The target was eukaryotic translation initiation factor 4E from Bdelloidea.

Target sequence: MTTSSIINLQMNTNNNSKTQSENIQDNKQEYSNSITSPINTRLEFPNQQQQQSNDDKLQLKNSWGTYFYKADKQRDWKQNVIYITSIGYIEDFWSFYTHTYGLRDLSNGSDYMLFKSGCLPMWEDVSSRGGGKWIITVDPKRRKRDLDGYWLHLMLLLIGDMFGANLSTYINGAVVSLRVKGDRLALWLKKIDDLNLIKAIGMKFKNLLNIPSNIQLVYEYHEPKFDDYNNEIRLIM

Starting minibinder: MRRLLSYFSSLFRIIQKTGNSIAFEALMLFADIMTGRSSPEERKAKIERLRREVEEQDGDNDELLEILEEMYEELKERERRQ

The predicted pose of the binder on its target:
């Protein structure tokens, strides 16, 4: 059994605004295992561990948690997100990246998540209340060529604090989701009252990842908001 | 393959210590190579451009130039195997 327990954070979080409920989804399906053990086709570091000094390690500006989710309807309502490891030094990131499955090797219904320490990958978490996410949808046929690169690039941007100090403080983390109907890459934000700031983050997200102009970025609040005409408020780029 | 990975940490270290934008572009190129997002020709052209830009910068950027040159050599070798 190659599947592991998973929460589809993007689908579930939109339905259960702001509550601290433990119910993420209920399902009656086959069980799954963690995917962190089997080796993938990623590159390996050379013999750096033998020569690495603690004094020489490059500490990241933030610590990050990494998580895996696998859609499995047999799991309890409580928790389907599996913590993988923490990343505090650049060497931790490479260890993580080289010892986990690449996106092309994951099954549909799987998610990887990267969130700052102190931010849980759930919209009900305090860090995400009143916030939302910038979303890119990618055709699953382009998963191997496009999505893998976008995910690696986004993780590098986050751990390297490349959004810039003024924007980075509003970013909680990112989620990549593999789905039959369309893969998703999402940048999760704190509550931001200034619409221009949300737009600035989205513009930088699109530009830094070199997202083609024909692919829309959509901003969605975790808890939908509506205008005077009862239309859901979204931003599109 | 292993040689390209060994430059990732060095590029990241340069970026963290100096904020060098060319080193950041090289890091993103590394990611493109790892995920197959560009053609071999596009990769080599980008490395050539970055090398010229580093040579135009004031100061001593020997480490970054060496990394770019070794990335270029590795890409040529991988192309021959294909």
């Amino acid at each position: 059994m190659t599947t592991s327990s998973i929460i589809n954070l993007q689908m579930n979080t939109n339905n259960n605004s702001k509550t601290q409920s433990e119910n993420i989804q209920d399902n009656k399906q086959e069980y799954s295992n963690s995917i962190t053990s089997p080796i993938n086709t990623r590159l390996e570091f050379p013999n750096q561990q033998q020569q690495q000094s603690n004094d020489d390690k490059l500490q990241l500006k933030n610590s990050w948690g990494t998580y895996f989710y696998k859609a499995d309807k047999q799991r309890d309502w409580k928790q389907n997100v599996i913590y993988i490891t923490s990343i505090g030094y650049i060497e931790d990131f490479w260890s993580f990246y080289t010892h986990t499955y690449g996106l092309r090797d994951l099954s549909n219904g799987s998610d990887y998540m990267l969130f700052k320490s102190g931010c849980l990958p759930m919209w009900e978490d305090v860090s995400s209340r009143g916030g939302g996410k910038w979303i890119i949808t990618v055709d699953p046929k382009r998963r191997k060529r496009d999505l893998d690169g976008y995910w690696l690039h986004l993780m590098l941007l986050l751990i390297g604090d490349m959004f810039g100090a003024n924007l980075s403080t509003y970013i909680n983390g990112a989620v990549v989701s593999l789905r039959v109907k369309g893969d998703r890459l999402a940048l999760w934000l704190k509550k931001i009252d200034d619409l221009n700031l949300i737009k600035a983050i989205g513009m930088k997200f699109k530009n830094l990842l070199n997202i083609p102009s024909n692919i829309q970025l959509v901003y969605e609040y975790h808890e939908p908001k509506f205008d005077d005409y009862n239309n859901e408020i979204r931003l599109i780029m | 393959m292993r040689r390209l990975l060994s430059y990732f940490s060095s590029l990241f270290r340069i970026i963290q210590k100096t904020g060098n934008s060319i080193a950041f572009e090289a890091l993103m190129l590394f990611a493109d190579i790892m995920t197959g997002r560009s053609s071999p020709e596009e990769r080599k052209a980008k490395i050539e451009r970055l090398r010229r830009e580093v040579e135009e910068q004031d100061g001593d950027n020997d480490e970054l130039l060496e990394i770019l040159e070794e990335m270029y050599e590795e890409l040529k070798e991988r192309e021959r195997r294909q």

Every structure below, and every gain, loss or tie in binding, was computed rather than measured.

## Variant 1: R37->F

With R37->F, the modelled interface improved. In the binder loop after helix 2, the arginine had packed only against target G149. Phenylalanine kept that contact and added D146, Y150 and H153, while binder M28 picked up target L156. A flat ring probably lay more snugly on this helix, where glycine leaves room, than a flexible charged chain did. This became the current lead.

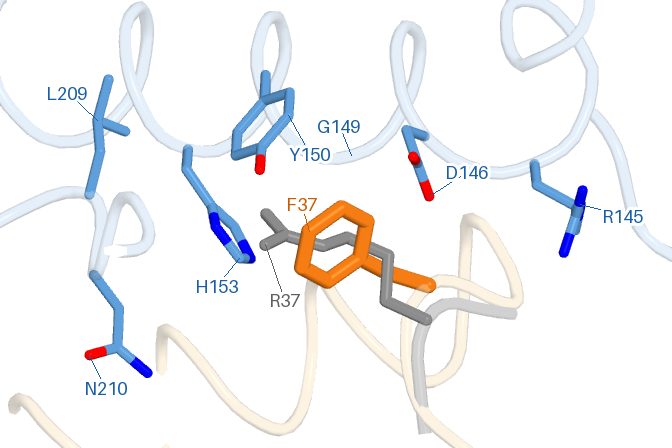
R37->F beside target D146, G149, Y150 and H153, with the old side chain gray, the new one orange and target residues blue. In every panel, a dashed line is a polar contact in that particular model; the text counts only contacts that most of the models share.

## Variant 2: L5->Y + F12->S + G36->K

Computed binding went down sharply for L5->Y + F12->S + G36->K, and no reliable pose emerged. In the lead, binder L5 rested on target W94, and G36 grazed target R145. F12, on helix 1, filled a largely hydrophobic pocket formed by target L58, L60, I90, I159 and G160. A small polar serine would leave that pocket mostly empty, though the other swaps may also have hurt.

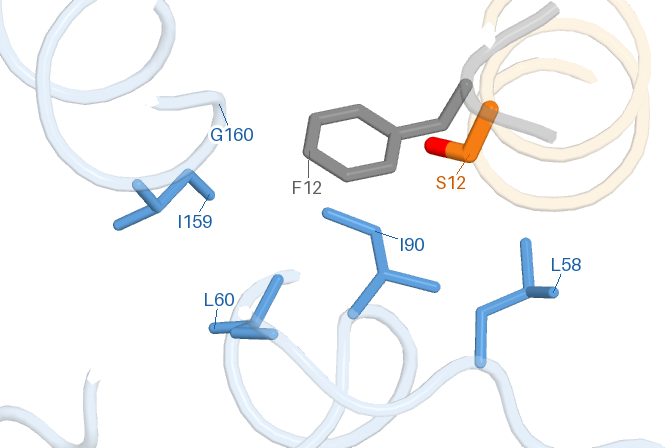
F12->S laid onto the earlier pose, among target L58, L60, I90, I159 and G160.

## Variant 3: S9->T + K17->E

S9->T + K17->E was predicted to boost binding. On helix 1, serine had only brushed target L58, I90 and E91, whereas threonine packed against I90, plausibly through its extra methyl group. Binder L27 also settled against target L156. Position 17 had no lasting target contact before or after, but its charge reversal may still have contributed. Both swaps entered the current lead.

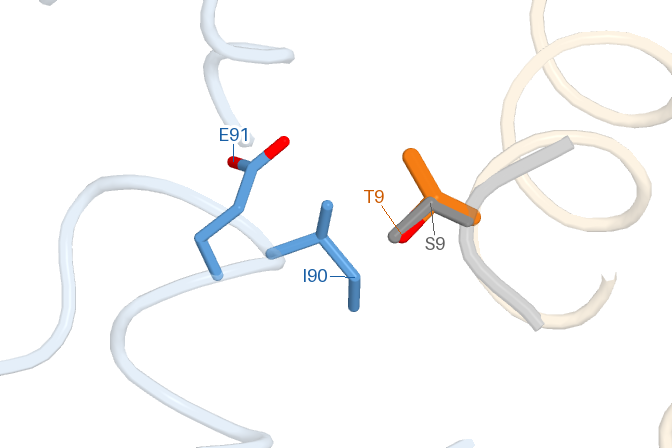
S9->T next to target I90 and E91.

## Variant 4: F12->V + Q16->K

The pair F12->V + Q16->K was far inferior by the score and could not be placed with confidence. Binder Q16 had lain against target L58 and hydrogen bonded to the backbone of Q59. Shrinking F12 while replacing that neighboring amide with a positive charge may have loosened helix 1 at both points.

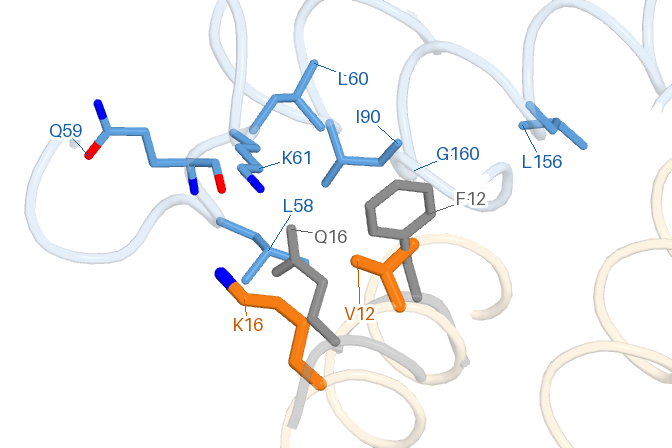
Q16->K and F12->V laid onto the earlier pose, near target L58, Q59, L60 and I90.

## Variant 5: F24->D + L27->M + G36->L

Predicted binding was reduced by F24->D + L27->M + G36->L. On helix 2, F24 had covered target L157, M162 and L208, but aspartate reached only M162. M27 kept target L156 and added M162, and L36 found no stable partner. Binder M28 gained target L157 and M162, while I15 lost M162 and T35 lost its hydrogen bond to target R104. A short acid on a greasy patch was a likely cost.

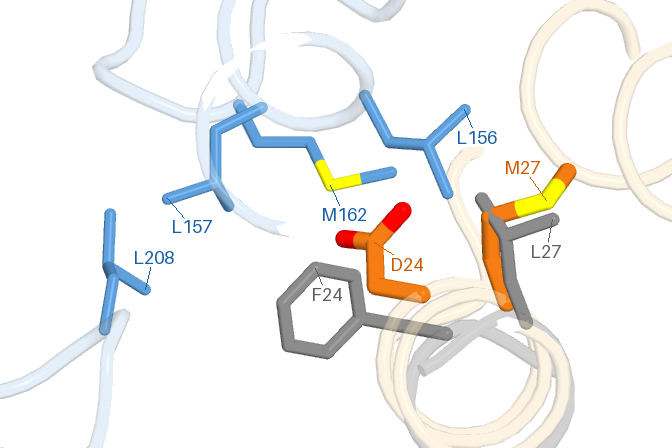
F24->D and L27->M facing target L156, L157, M162 and L208.

## Variant 6: R13->S + M28->F + A31->E

The modelled interface deteriorated badly with R13->S + M28->F + A31->E. Serine all but lost the arginine's contact with target L58. F28 still touched target H153, but lacked the old backbone hydrogen bond to it and the packing on L156. E31 pressed against target G149 and L152, a spot that probably suited small, uncharged alanine better. The binder shifted, and its D32 also stopped hydrogen bonding to H153.

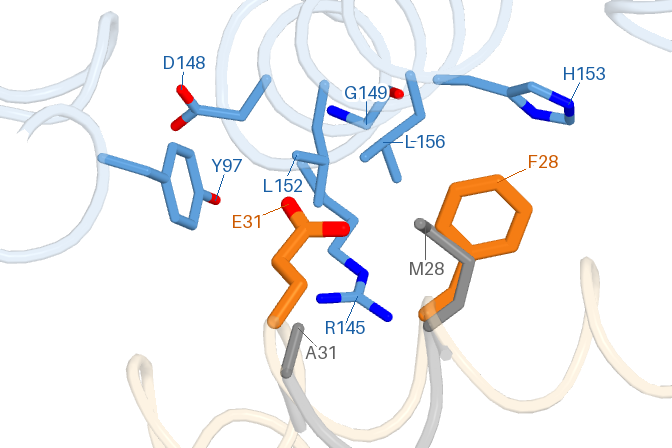
A31->E and M28->F near target G149, L152, H153 and L156, with the old binder laid onto the new pose.

## Variant 7: F12->V

On its own, F12->V was predicted to diminish binding. Valine held on to target L58 and I90 but fell short of L60, I159 and G160. Because nothing else was swapped, this showed that being hydrophobic was not enough here. The pocket apparently needed the reach of the ring.

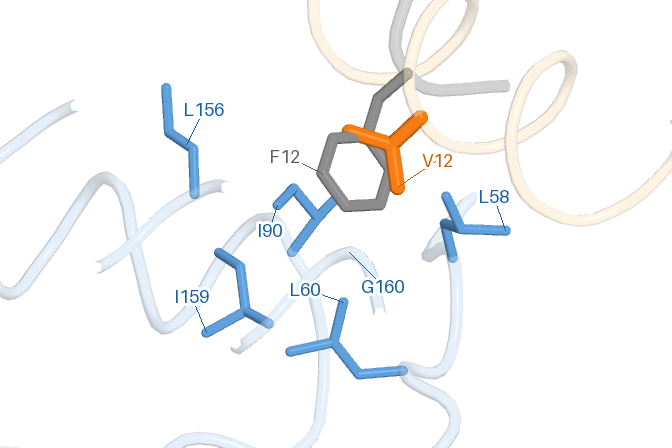
F12->V among target L58, L60, I90, I159 and G160.

## Variant 8: F12->L + I15->Q

For F12->L + I15->Q, computed binding went down. Leucine, though longer than valine, likewise reached only target L58 and I90. Q15 kept the contact with target M162, now with a polar side chain. The pose moved, with binder F30 leaving target W94 and M34 meeting target Y97. An underfilled pocket was again a plausible cause.

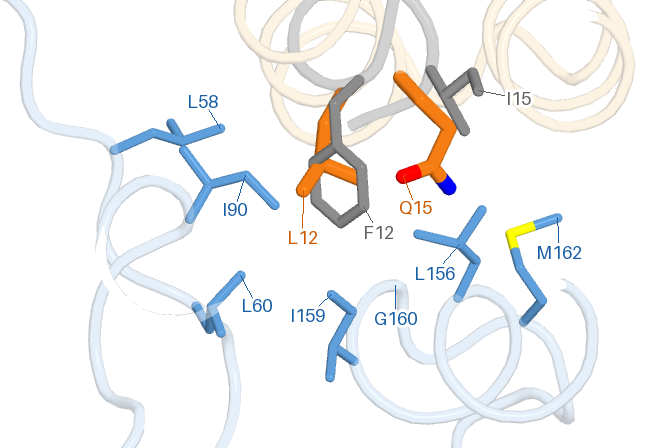
F12->L and I15->Q with target L58, L60, I90, I159 and M162.

## Variant 9: L5->I

L5->I left predicted binding essentially unchanged. Both isomers packed against target W94, suggesting that this spot on helix 1 cared little about where the side chain branched. The binder moved and its R13 lost target L58, at no clear cost. The current lead kept its leucine.

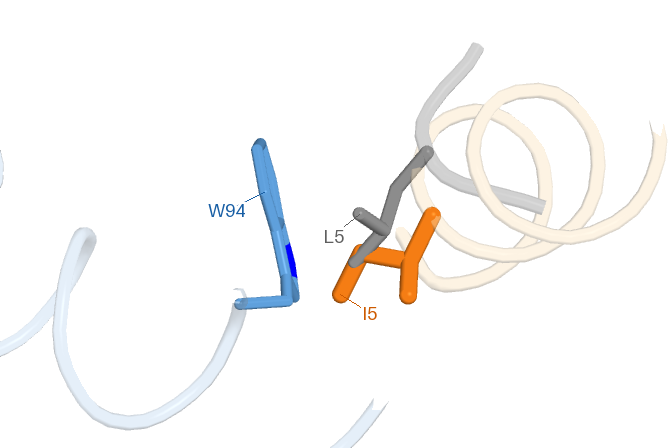
L5->I against target W94.

## Variant 10: F12->Y + L27->M + M28->H

F12->Y + L27->M + M28->H was predicted to diminish binding greatly. In a shifted pose, tyrosine kept target L60, I90 and G160 but lost L58 and I159, perhaps because its hydroxyl fitted poorly in the pocket. M27 came away from target L156. H28 gave up target H153 and L156 for a hydrogen bond to the backbone of L208. Both binder helices lost packing, so tyrosine could not be blamed alone.

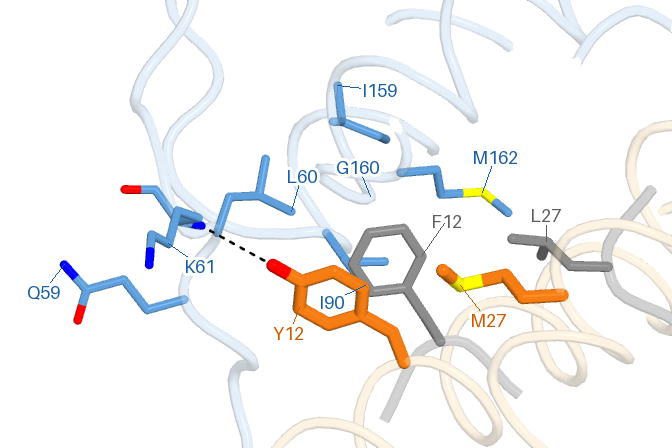
F12->Y and L27->M near target L60, I90, I159, G160 and M162.

## Variant 11: L27->K + A31->P

Computed binding went down steeply with L27->K + A31->P, leaving no trustworthy pose. In the lead, these helix 2 residues sat on target L156 and L152, respectively. Lysine would bring a charge to a hydrophobic surface, and proline, which cannot donate a backbone hydrogen bond, tends to break helices. Either could account for the result.

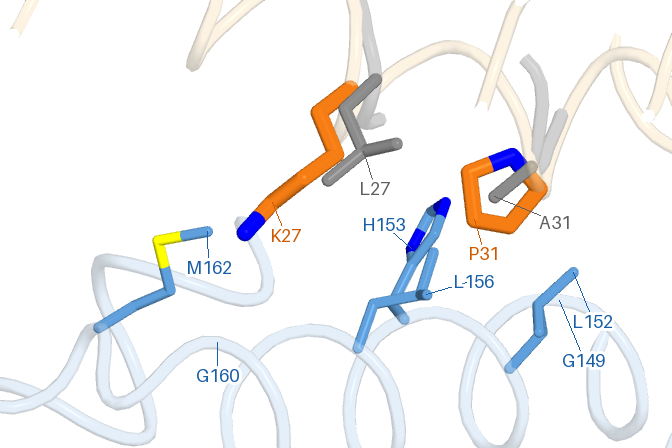
A31->P and L27->K laid onto the earlier pose, beside target L152, H153 and L156.

## Variant 12: F12->L + R13->I + F24->V

The combination F12->L + R13->I + F24->V proved much inferior by the score. L12 touched only target L58 and I90, while I13 preserved the contact with L58. V24 retained target M162 but lost L157 and L208. As the pose shifted, binder L27 and M28 reached target M162, and M28 also met L157. That apparently did not make up for removing both aromatic rings.

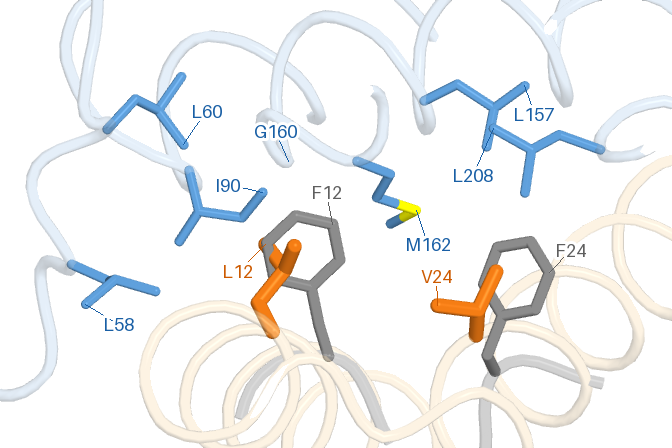
F12->L and F24->V with target L58, I90, L157, M162 and L208.

## Variant 13: F8->V + F12->V + M28->L

With F8->V + F12->V + M28->L, predicted binding was greatly reduced. On helix 1, V8 kept target I90 but traded F93 and L156 for W94, and V12 again only partly filled its pocket. L28 packed on target H153 and L156 without the backbone hydrogen bond. The binder moved, and its T35 lost target R104 and D148, although T9 gained a hydrogen bond to target E91. The drop exceeded that of F12->V alone, so the added swaps probably contributed.

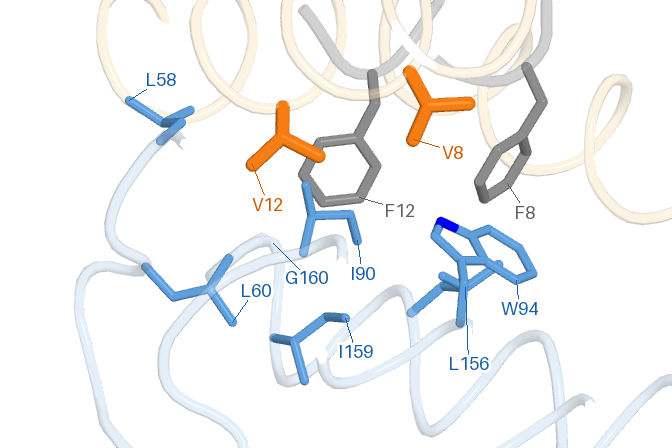
F12->V and F8->V near target L58, I90, W94 and L156.

## Variant 14: F12->I + I15->V + M28->A

F12->I + I15->V + M28->A made the modelled interface deteriorate severely, and the binder's position became uncertain. Each swap trimmed a side chain that had packed on the target: F12 in its pocket, I15 on M162, and M28 on H153 and L156. The combined loss of hydrophobic bulk probably left too little to hold the helices in place.

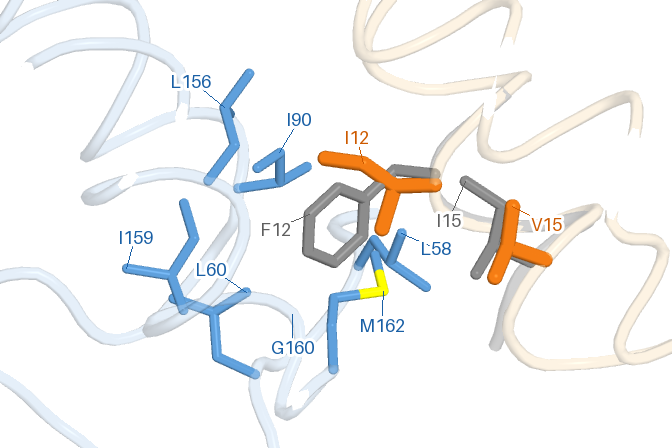
F12->I and I15->V laid onto the earlier pose, near target L58, L60, I90, I159 and M162.

## Variant 15: F12->I + M34->Y + T35->S

Predicted binding was heavily reduced for F12->I + M34->Y + T35->S. Isoleucine reached only target L58 and I90. At the end of helix 2, Y34 kept target W94 and added L43, F45 and T98, with a backbone hydrogen bond to L43. S35 hydrogen bonded to target Y97 but gave up R104, D148, G149 and L152. In the shifted pose, binder F8 and M28 both left target L156. The new contacts seemingly could not replace the central packing.

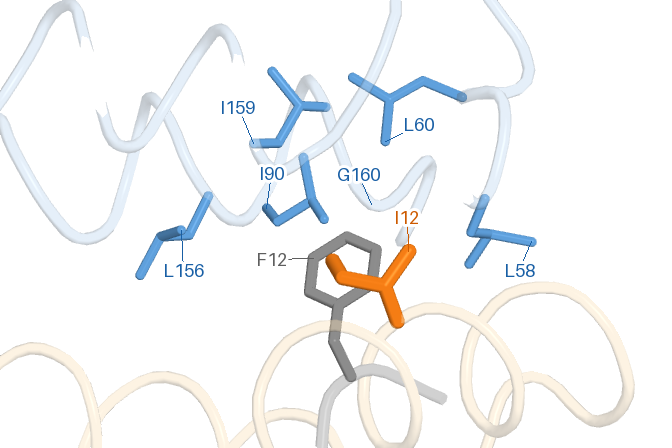
F12->I among target L58, L60, I90, I159 and G160.

## Variant 16: F8->A + D32->S + L75->I

Computed binding went up with F8->A + D32->S + L75->I. Alanine gave up target I90, F93 and L156 and touched W94 instead. S32 kept the hydrogen bond to target H153, and position 75, on helix 4, had no stable target contact either way. Binder T9 gained a hydrogen bond to W94 and M28 reached target L157, while M34 lost W94. Removing the ring may have let the helices settle, but the contacts did not clearly explain the gain, and no swap was tested alone. All three joined the current lead.

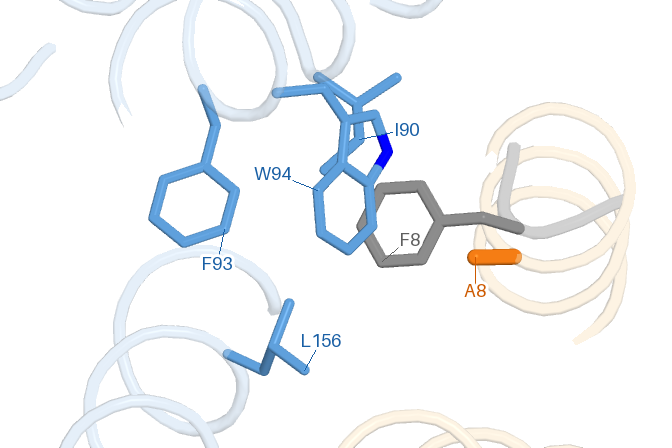
F8->A beside target I90, F93, W94 and L156.

## What the predictions favored

Variant 16 was the best design overall, far superior to the start by the score and with a confidently modelled interface. It carried F8->A + S9->T + K17->E + D32->S + R37->F + L75->I.

Final sequence: MRRLLSYATSLFRIIQETGNSIAFEALMLFASIMTGFSSPEERKAKIERLRREVEEQDGDNDELLEILEEMYEEIKERERRQ

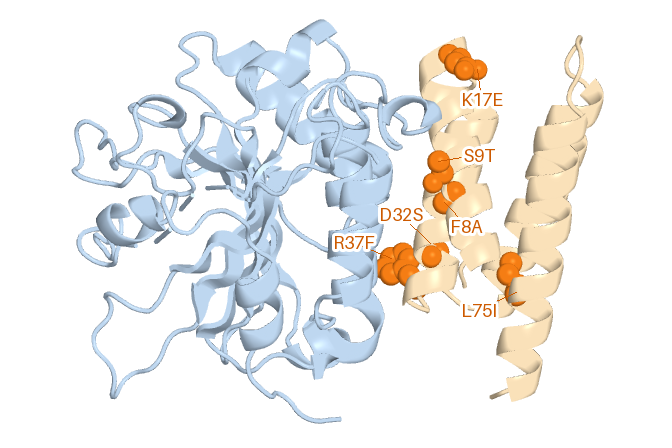
The final complex, with the target pale blue, the binder pale orange and side chains that differ from the start as orange spheres.

Above all, the predictions favored phenylalanine at binder position 12, spanning target L58, L60, I90, I159 and G160. Every variant that replaced it fared worse, though only valine was tested alone. They also favored phenylalanine at position 37, lying across target G149, Y150 and H153.

Evidence elsewhere came mostly from combined swaps. On helix 1, it pointed to leucine or isoleucine at 5 against target W94, with small A8 and T9 beside them, I15 on target M162, and Q16 bonding to the backbone of target Q59. On helix 2, it favored a large hydrophobic residue at 24 over target L157, M162 and L208, with L27 and M28 covering L156. Further along, it supported a small residue at 31 against target L152, a hydrogen bonding partner for target H153 at 32, and T35 near target R104.

The changes to avoid, by these predictions, were shrinking F12 or F24, putting charges on the hydrophobic face of helix 2, and introducing proline into that helix.